Changes to a minibinder against a DUF2141 domain-containing protein from Persicobacter

Target sequence: MRTLITLILLSFACAAQAQSSLVVNVKGLSGPEGKVLFALFSTEEGFPKEWDKAYKQGNLSFSDGACRIVFDDLPEGTYAMMVAHDENDNGKIDTNFIGMPKEAVGISNYPKMGKPDFQKAKFTMNGQDKKTIEITVEKIFG

Starting binder sequence: SSPPIKAFLRELRYLLSQYEHGGGDPRLRDFLRKVAGMEWIFLDGDPEAVRVAEEITRTLRAN

Every structure and binding outcome described here was predicted by computation, and none was measured.

1. The I41F mutant scored about level with the starting design. Binder I41, on helix 2, had packed against target P101, and the phenylalanine did the same, while binder P4 picked up a contact with target F97. Either hydrophobic side chain could apparently cover the proline ring, and the extra bulk brought no clear benefit. The starting design remained the running best.

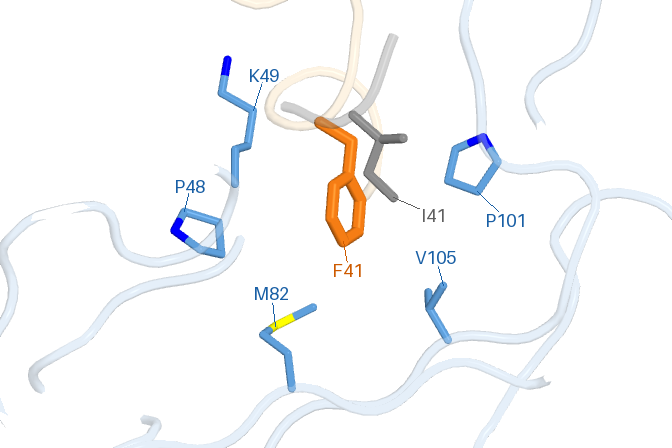
I41F near target P48, K49, M82, P101 and V105, with the old side chain in gray, the new one in orange and the target's residues in blue. Throughout, dashed lines are the polar contacts of just the one model drawn; the text follows the consensus of the predictions, so the two can differ.

2. G37Q/W40F came out behind in the prediction. On binder helix 2, G37 had only grazed the target loop from M113 to P116, while W40 had packed against target P48, K49, M82 and P116. The mutant could not be placed reliably on the target, so its contacts were unknown. In this binding arrangement, glutamine may have lacked room beside the loop, or the smaller ring may have covered less of the tryptophan's site. Neither change was kept.

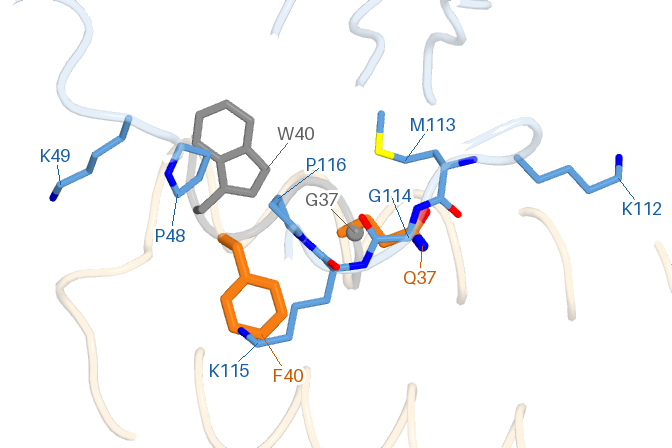
G37Q/W40F laid onto the earlier design's pose, beside target P48, K49 and K112 to P116.

3. D44Y was predicted to bind worse than the running best. Binder D44, in the loop after helix 2, had formed a salt bridge with target K49. Tyrosine removed the negative charge and put a large ring in its place, and no dependable complex emerged. The lost charge pair and the added bulk were both possible causes. Aspartate stayed.

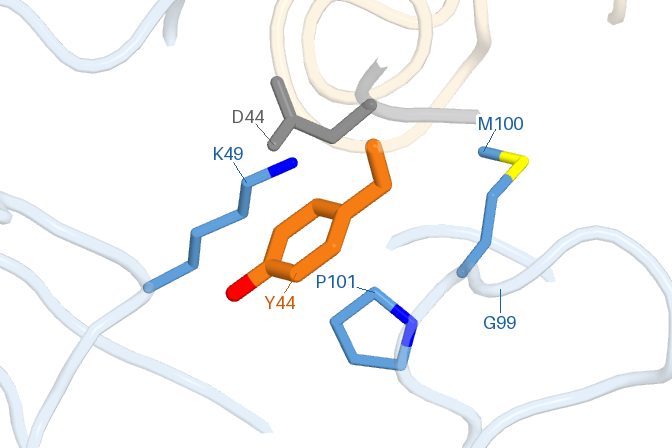
D44Y with target K49, G99, M100 and P101.

4. With M38R, predicted affinity decreased, and the change was dropped. Binder M38, on helix 2, had lain among target P101, M113, I140 and K139. The position of the mutant on the target was uncertain, but the chemistry suggested a reason for the loss. Methionine is flexible and nonpolar, whereas arginine would have brought a positive charge into largely hydrophobic surroundings next to a lysine.

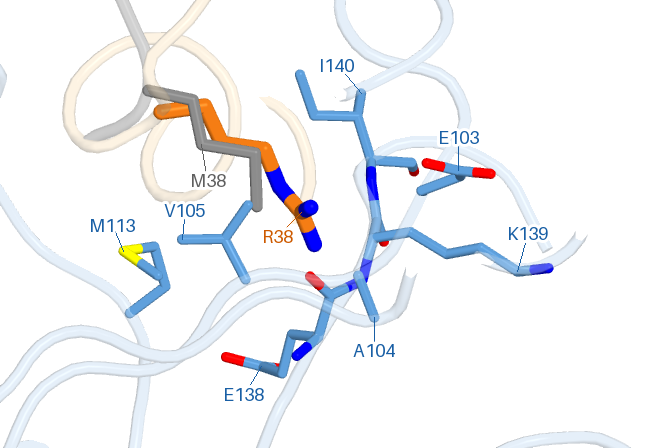
M38R laid onto the earlier design's pose, with target V105, M113, E138, K139 and I140.

5. F31D scored below the running best and was discarded. Binder F31, on helix 2, had packed on I140 and F141 near the target's C terminus, and the aspartate mutant had no convincing docked structure. A short, charged side chain is costly to remove from water and offers little nonpolar surface, so it was probably a poor partner for these hydrophobic residues.

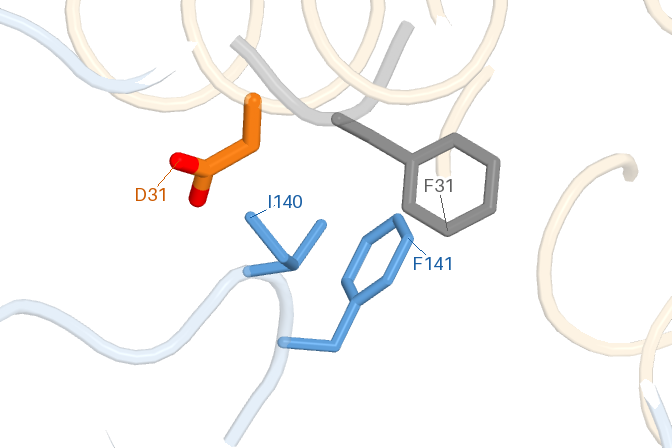
F31D beside target I140 and F141.

6. F8M/K34R was predicted to bind worse. Binder F8, on helix 1, had rested on target I98 and M100. Binder K34, on helix 2, had packed against target E138 and I140 and hydrogen-bonded to the backbone of K139. Although the changes preserved hydrophobicity at one site and positive charge at the other, the prediction did not settle on a trustworthy pose. No contacts were available to show which change was responsible, and both were left behind.

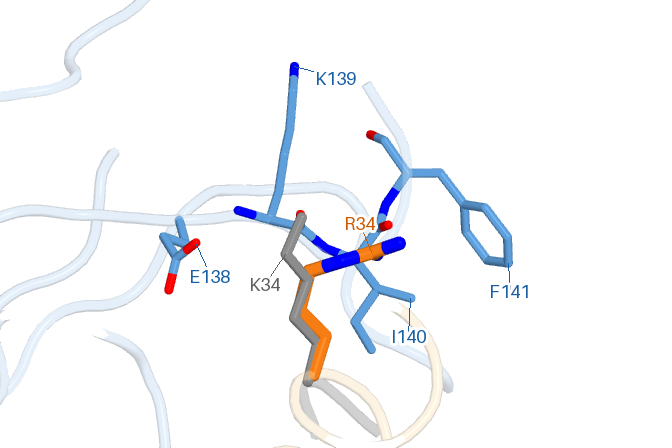
K34R laid onto the earlier design's pose, with target E138, K139, I140 and F141.

7. F8L/M38H came out behind in the prediction and was not kept. Leucine shrank the binder side chain facing target I98 and M100, and histidine put a rigid, polar ring where binder M38 had met target P101, M113, K139 and I140. The bound arrangement was again uncertain. Together with M38R, this suggested that position 38 needed a nonpolar residue, although F8L could have contributed.

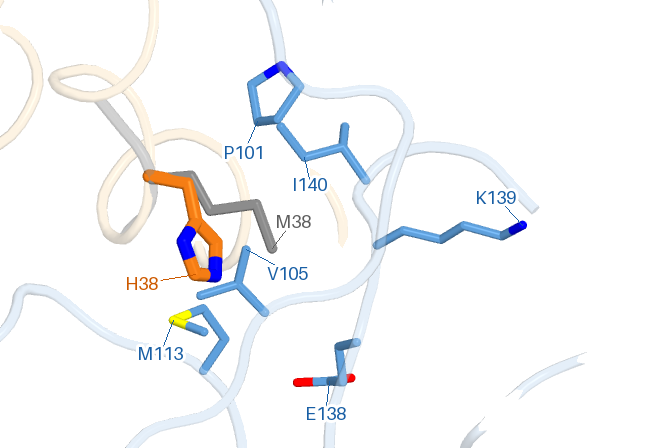
M38H laid onto the earlier design's pose, among target P101, V105, M113 and E138 to I140.

8. For R33Q/A36M, predicted affinity fell. Both positions lay on binder helix 2. R33 had formed a salt bridge with target E138, hydrogen-bonded to the backbone of target M113 and packed on target K112, despite their like charges. Binder A36 had made no consistent contact. The mutant gave no reliable complex. Losing the arginine's charge and reach was a plausible cause, but an effect of the larger residue at 36 could not be excluded. Neither change was retained.

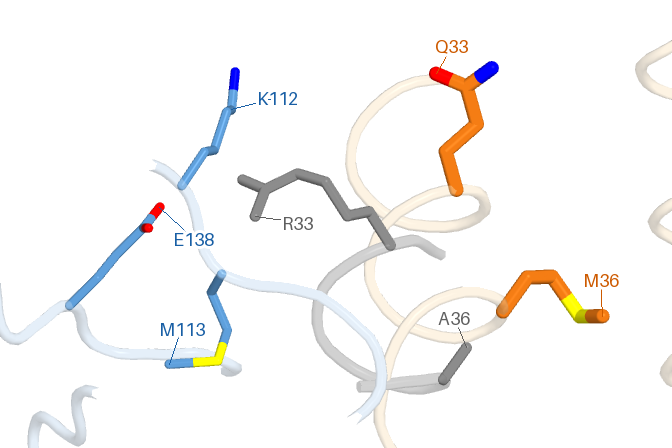
R33Q/A36M with target K112, M113 and E138.

9. F42L scored below the running best, which was still the starting design. Binder F42, at the end of helix 2, had packed along target G99, M100 and P101. With leucine there, the binder could not be positioned with confidence. Hydrophobicity alone seemed insufficient, perhaps because a broad, flat ring covered this stretch of loop better than a smaller, branched side chain.

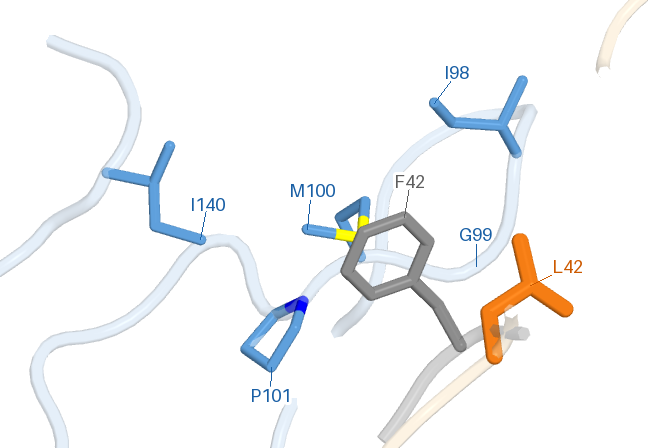
F42L beside target I98 to P101 and I140.

10. E39M was predicted to bind far better and became the running best. Binder E39, on helix 2, had formed a salt bridge with target K115. The methionine packed on target M100 instead, and the binder shifted on the target. Binder P4 gained a contact with target F97, binder M38 with target Y110, and binder W40 with target G114. Meanwhile, binder R33 lost its packing on target K112 and its hydrogen bond to the M113 backbone, and binder K34 came away from target I140. An exposed salt bridge often contributes little because water competes for both charges. Exchanging it for nonpolar packing probably allowed a better fit overall, so the gain may have owed as much to the new pose as to the methionine's own contact.

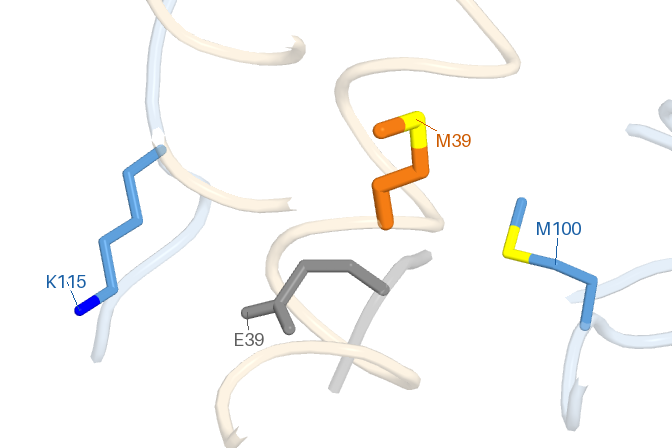
E39M with target M100 and K115.

11. G37Q/W40F, now made on the E39M background, came out ahead in the prediction. In the shifted pose, binder G37 had only brushed target Y110 and P116. Glutamine hydrogen-bonded to target Y110 and to the backbone of P111 and G114, and packed on Y110 and M113. Binder F40 kept the tryptophan's contacts with target G114, K115 and P116, while binder M38 lost its contact with Y110. The new contacts pointed to Q37, whose amide can both donate and accept hydrogen bonds, although neither change was tested alone. The same pair had scored lower in mutant 2, so its value appeared to depend on the pose that came with E39M. Both changes were carried forward, making E39M/G37Q/W40F the running best.

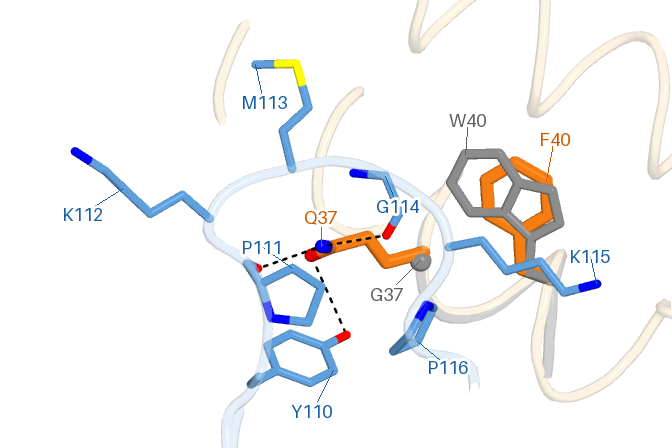
G37Q/W40F against the target loop from Y110 to P116.

12. Q37F/R61M was predicted to bind worse than this running best. Binder F37 packed on target I107, Y110 and P116, but its ring could not make the glutamine's hydrogen bonds. On binder helix 3, M61 packed on target M113 as R61 had. New contacts of binder V35 with target I140 and binder M38 with target M100 did not make up the difference. The lost hydrogen bonds were the likeliest cause, though R61M was not tested separately. The pair was dropped.

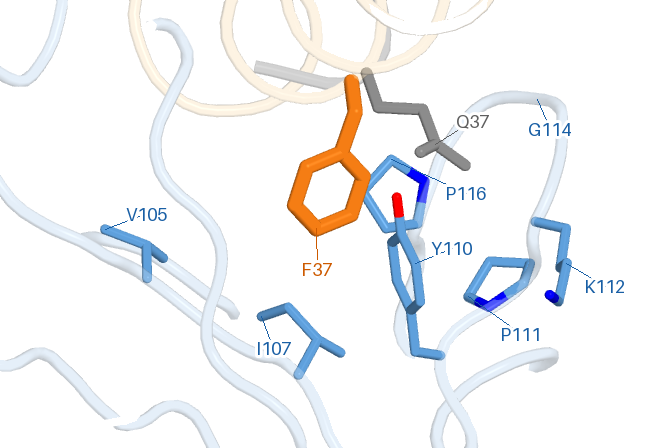
Q37F with target I107, Y110, P111, G114 and P116.

13. Q37L/R61E also scored below the running best and was set aside. Binder L37 packed on target Y110 and P116, losing the hydrogen bonds and the contact with target M113. Binder E61 still touched M113 despite the reversed charge. Leucine is close to glutamine in size, which suggested that filling the space at 37 was not enough, with the caveat that the charge reversal might have had its own cost.

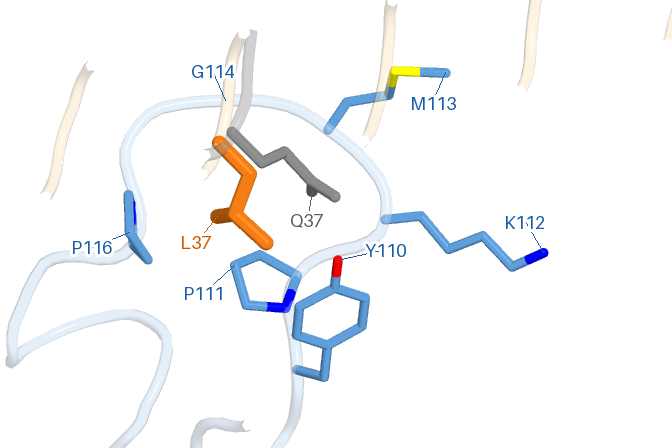
Q37L beside target Y110 to G114 and P116.

14. K34Y/D44Q left predicted affinity about the same. Binder Y34 packed along target E138, K139 and I140 but lacked the lysine's hydrogen bond to the K139 backbone. Binder Q44 gave up the salt bridge with target K49 and only skimmed P48 and K49. Binder M38 also traded target I140 for M100, and binder F42 gained a contact with K49. Added packing may have offset the lost polar interactions, or those interactions may have mattered little in this pose. The running best was unchanged.

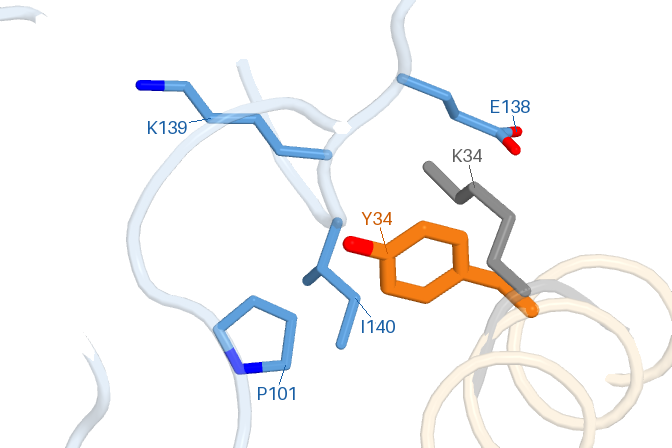
K34Y with target P101, E138, K139 and I140.

15. K34H/F40Q scored about even with the running best and was not adopted. Like tyrosine, binder H34 packed on target E138, K139 and I140 without the backbone hydrogen bond. Binder Q40 touched only K115 of the target stretch that F40 had covered. Elsewhere, binder F8, V35 and M38 gained contacts with target F141, I140 and Y110, respectively, while binder Q37, I41 and F42 lost theirs with target M113, I107 and V105. A ring at 40 thus seemed dispensable, at least alongside H34.

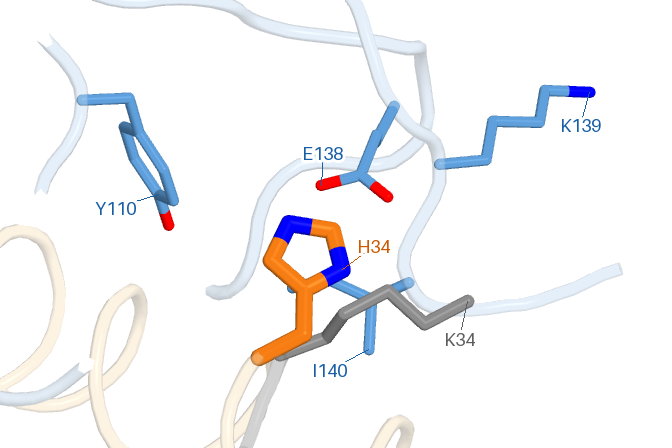
K34H with target Y110, E138, K139 and I140.

16. I5V/F8H was predicted to bind about as well as the running best, which stayed in place. On binder helix 1, V5 kept the isoleucine's contact with target I98. Binder H8 also packed on I98 but no longer reached target M100. In this pose, helix 1 apparently tolerated smaller or more polar side chains that still touched I98.

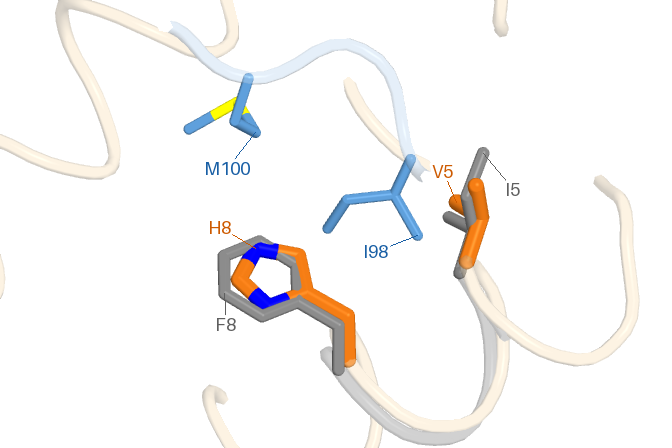
I5V/F8H beside target I98 and M100.

17. Q37H came out behind in the prediction. Binder H37 kept the hydrogen bonds to target Y110 and the backbone of P111 and G114, and still packed on Y110. It lost the contact with target M113, while binder M38 gained one with target M100. These small differences did not fully explain the result. The rigid ring may have made the same bonds with poorer geometry than the flexible glutamine, which was retained.

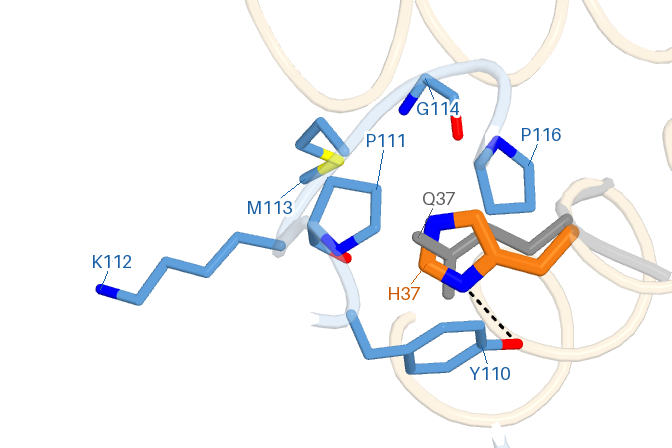
Q37H against target Y110 to G114 and P116.

18. F42Y made no clear difference to predicted affinity. In the running best, binder F42 sat among target M82, I93, T95, P101 and V105, and of these the tyrosine kept only M82 and P101. Binder V35, Q37 and M38 gained contacts with target I140, P116 and M100, respectively, while binder F8, Q37 and I41 lost theirs with target M100, M113 and I107. The hydroxyl seemed to be accommodated through small rearrangements that roughly cancelled out. Phenylalanine stayed.

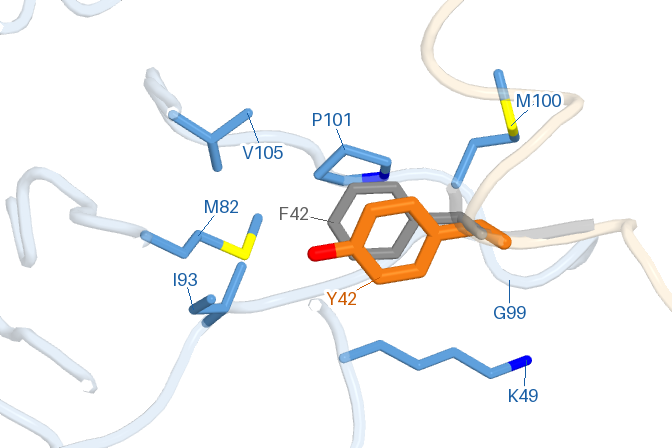
F42Y among target M82, I93, P101 and V105.

19. With R33Q/L60Y, predicted affinity decreased. Binder Q33 lost the salt bridge with target E138 and made only glancing contact with target K112 to G114. On binder helix 3, Y60 packed on target M113 as the leucine had. Binder K34 took over the pairing with E138 but lost its hydrogen bond to the target K139 backbone, and binder F31 came off target I140 and F141. New contacts of binder F8 with target F141 and binder Q37 with target P116 did not compensate. As in mutant 8, the loss suggested a role for R33, here perhaps in holding this part of helix 2 in place, but R33Q was never tested alone. Neither change was kept.

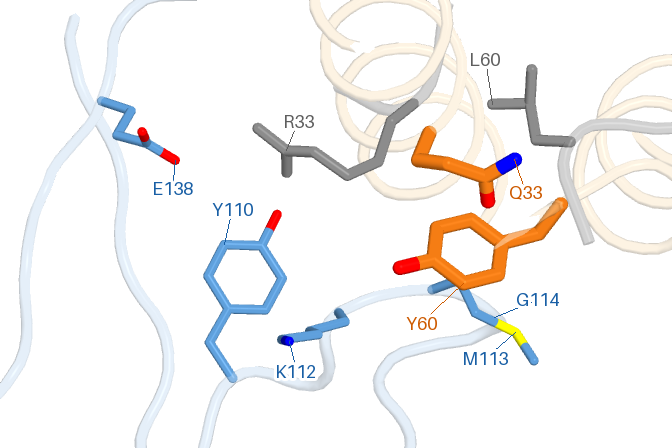
R33Q/L60Y with target Y110, K112, M113, G114 and E138.

The best design overall was mutant 11, carrying G37Q/E39M/W40F. It was predicted to bind far better than the starting design, and its interface was modelled with confidence.

Final binder sequence: SSPPIKAFLRELRYLLSQYEHGGGDPRLRDFLRKVAQMMFIFLDGDPEAVRVAEEITRTLRAN

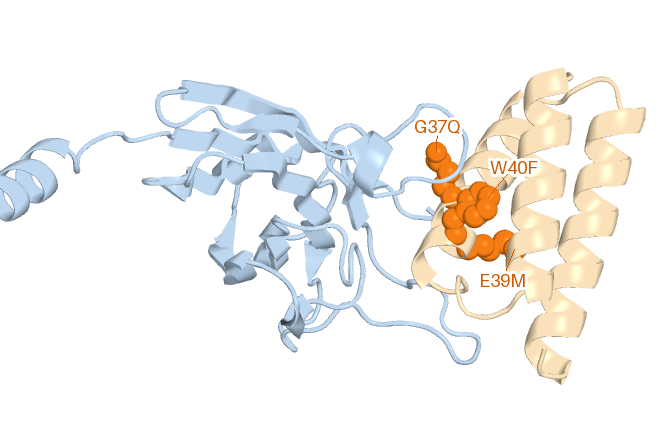
The final complex, with the target in pale blue, the binder in pale orange and the side chains that differ from the start as orange spheres.

The predictions favored a binder whose helix 2 carried most of the interface and presented a largely nonpolar face. Methionine at binder position 39, against target M100, gave the largest gain. Beside it, the preferred residues were methionine at 38, against target P101, V105 and I140, and an aromatic ring at 42, where phenylalanine reached target M82, I93, T95, P101 and V105. A hydrophobic residue at binder position 41 covered target P48, I107 and P116, and binder F31 covered target I140 and F141.

The main polar preference was for glutamine at binder position 37, bonding to target Y110 and the backbone of P111 and G114, and it appeared only once M39 was present. The predictions also leaned toward keeping binder R33 opposite target E138. Binder positions 5, 8, 34, 40 and 44 accepted some alternatives in paired changes on the final design, while L60 and R61 on helix 3 rested on target M113 and were never varied alone.

The predictions argued against glutamate at binder position 39, despite its salt bridge, and against histidine or purely hydrophobic residues at 37. They also disfavored aspartate at 31, arginine and possibly histidine at 38, leucine at 42 and tyrosine at 44. That last group was tested only on the starting design, and G37Q/W40F showed that an outcome could reverse once the pose had shifted.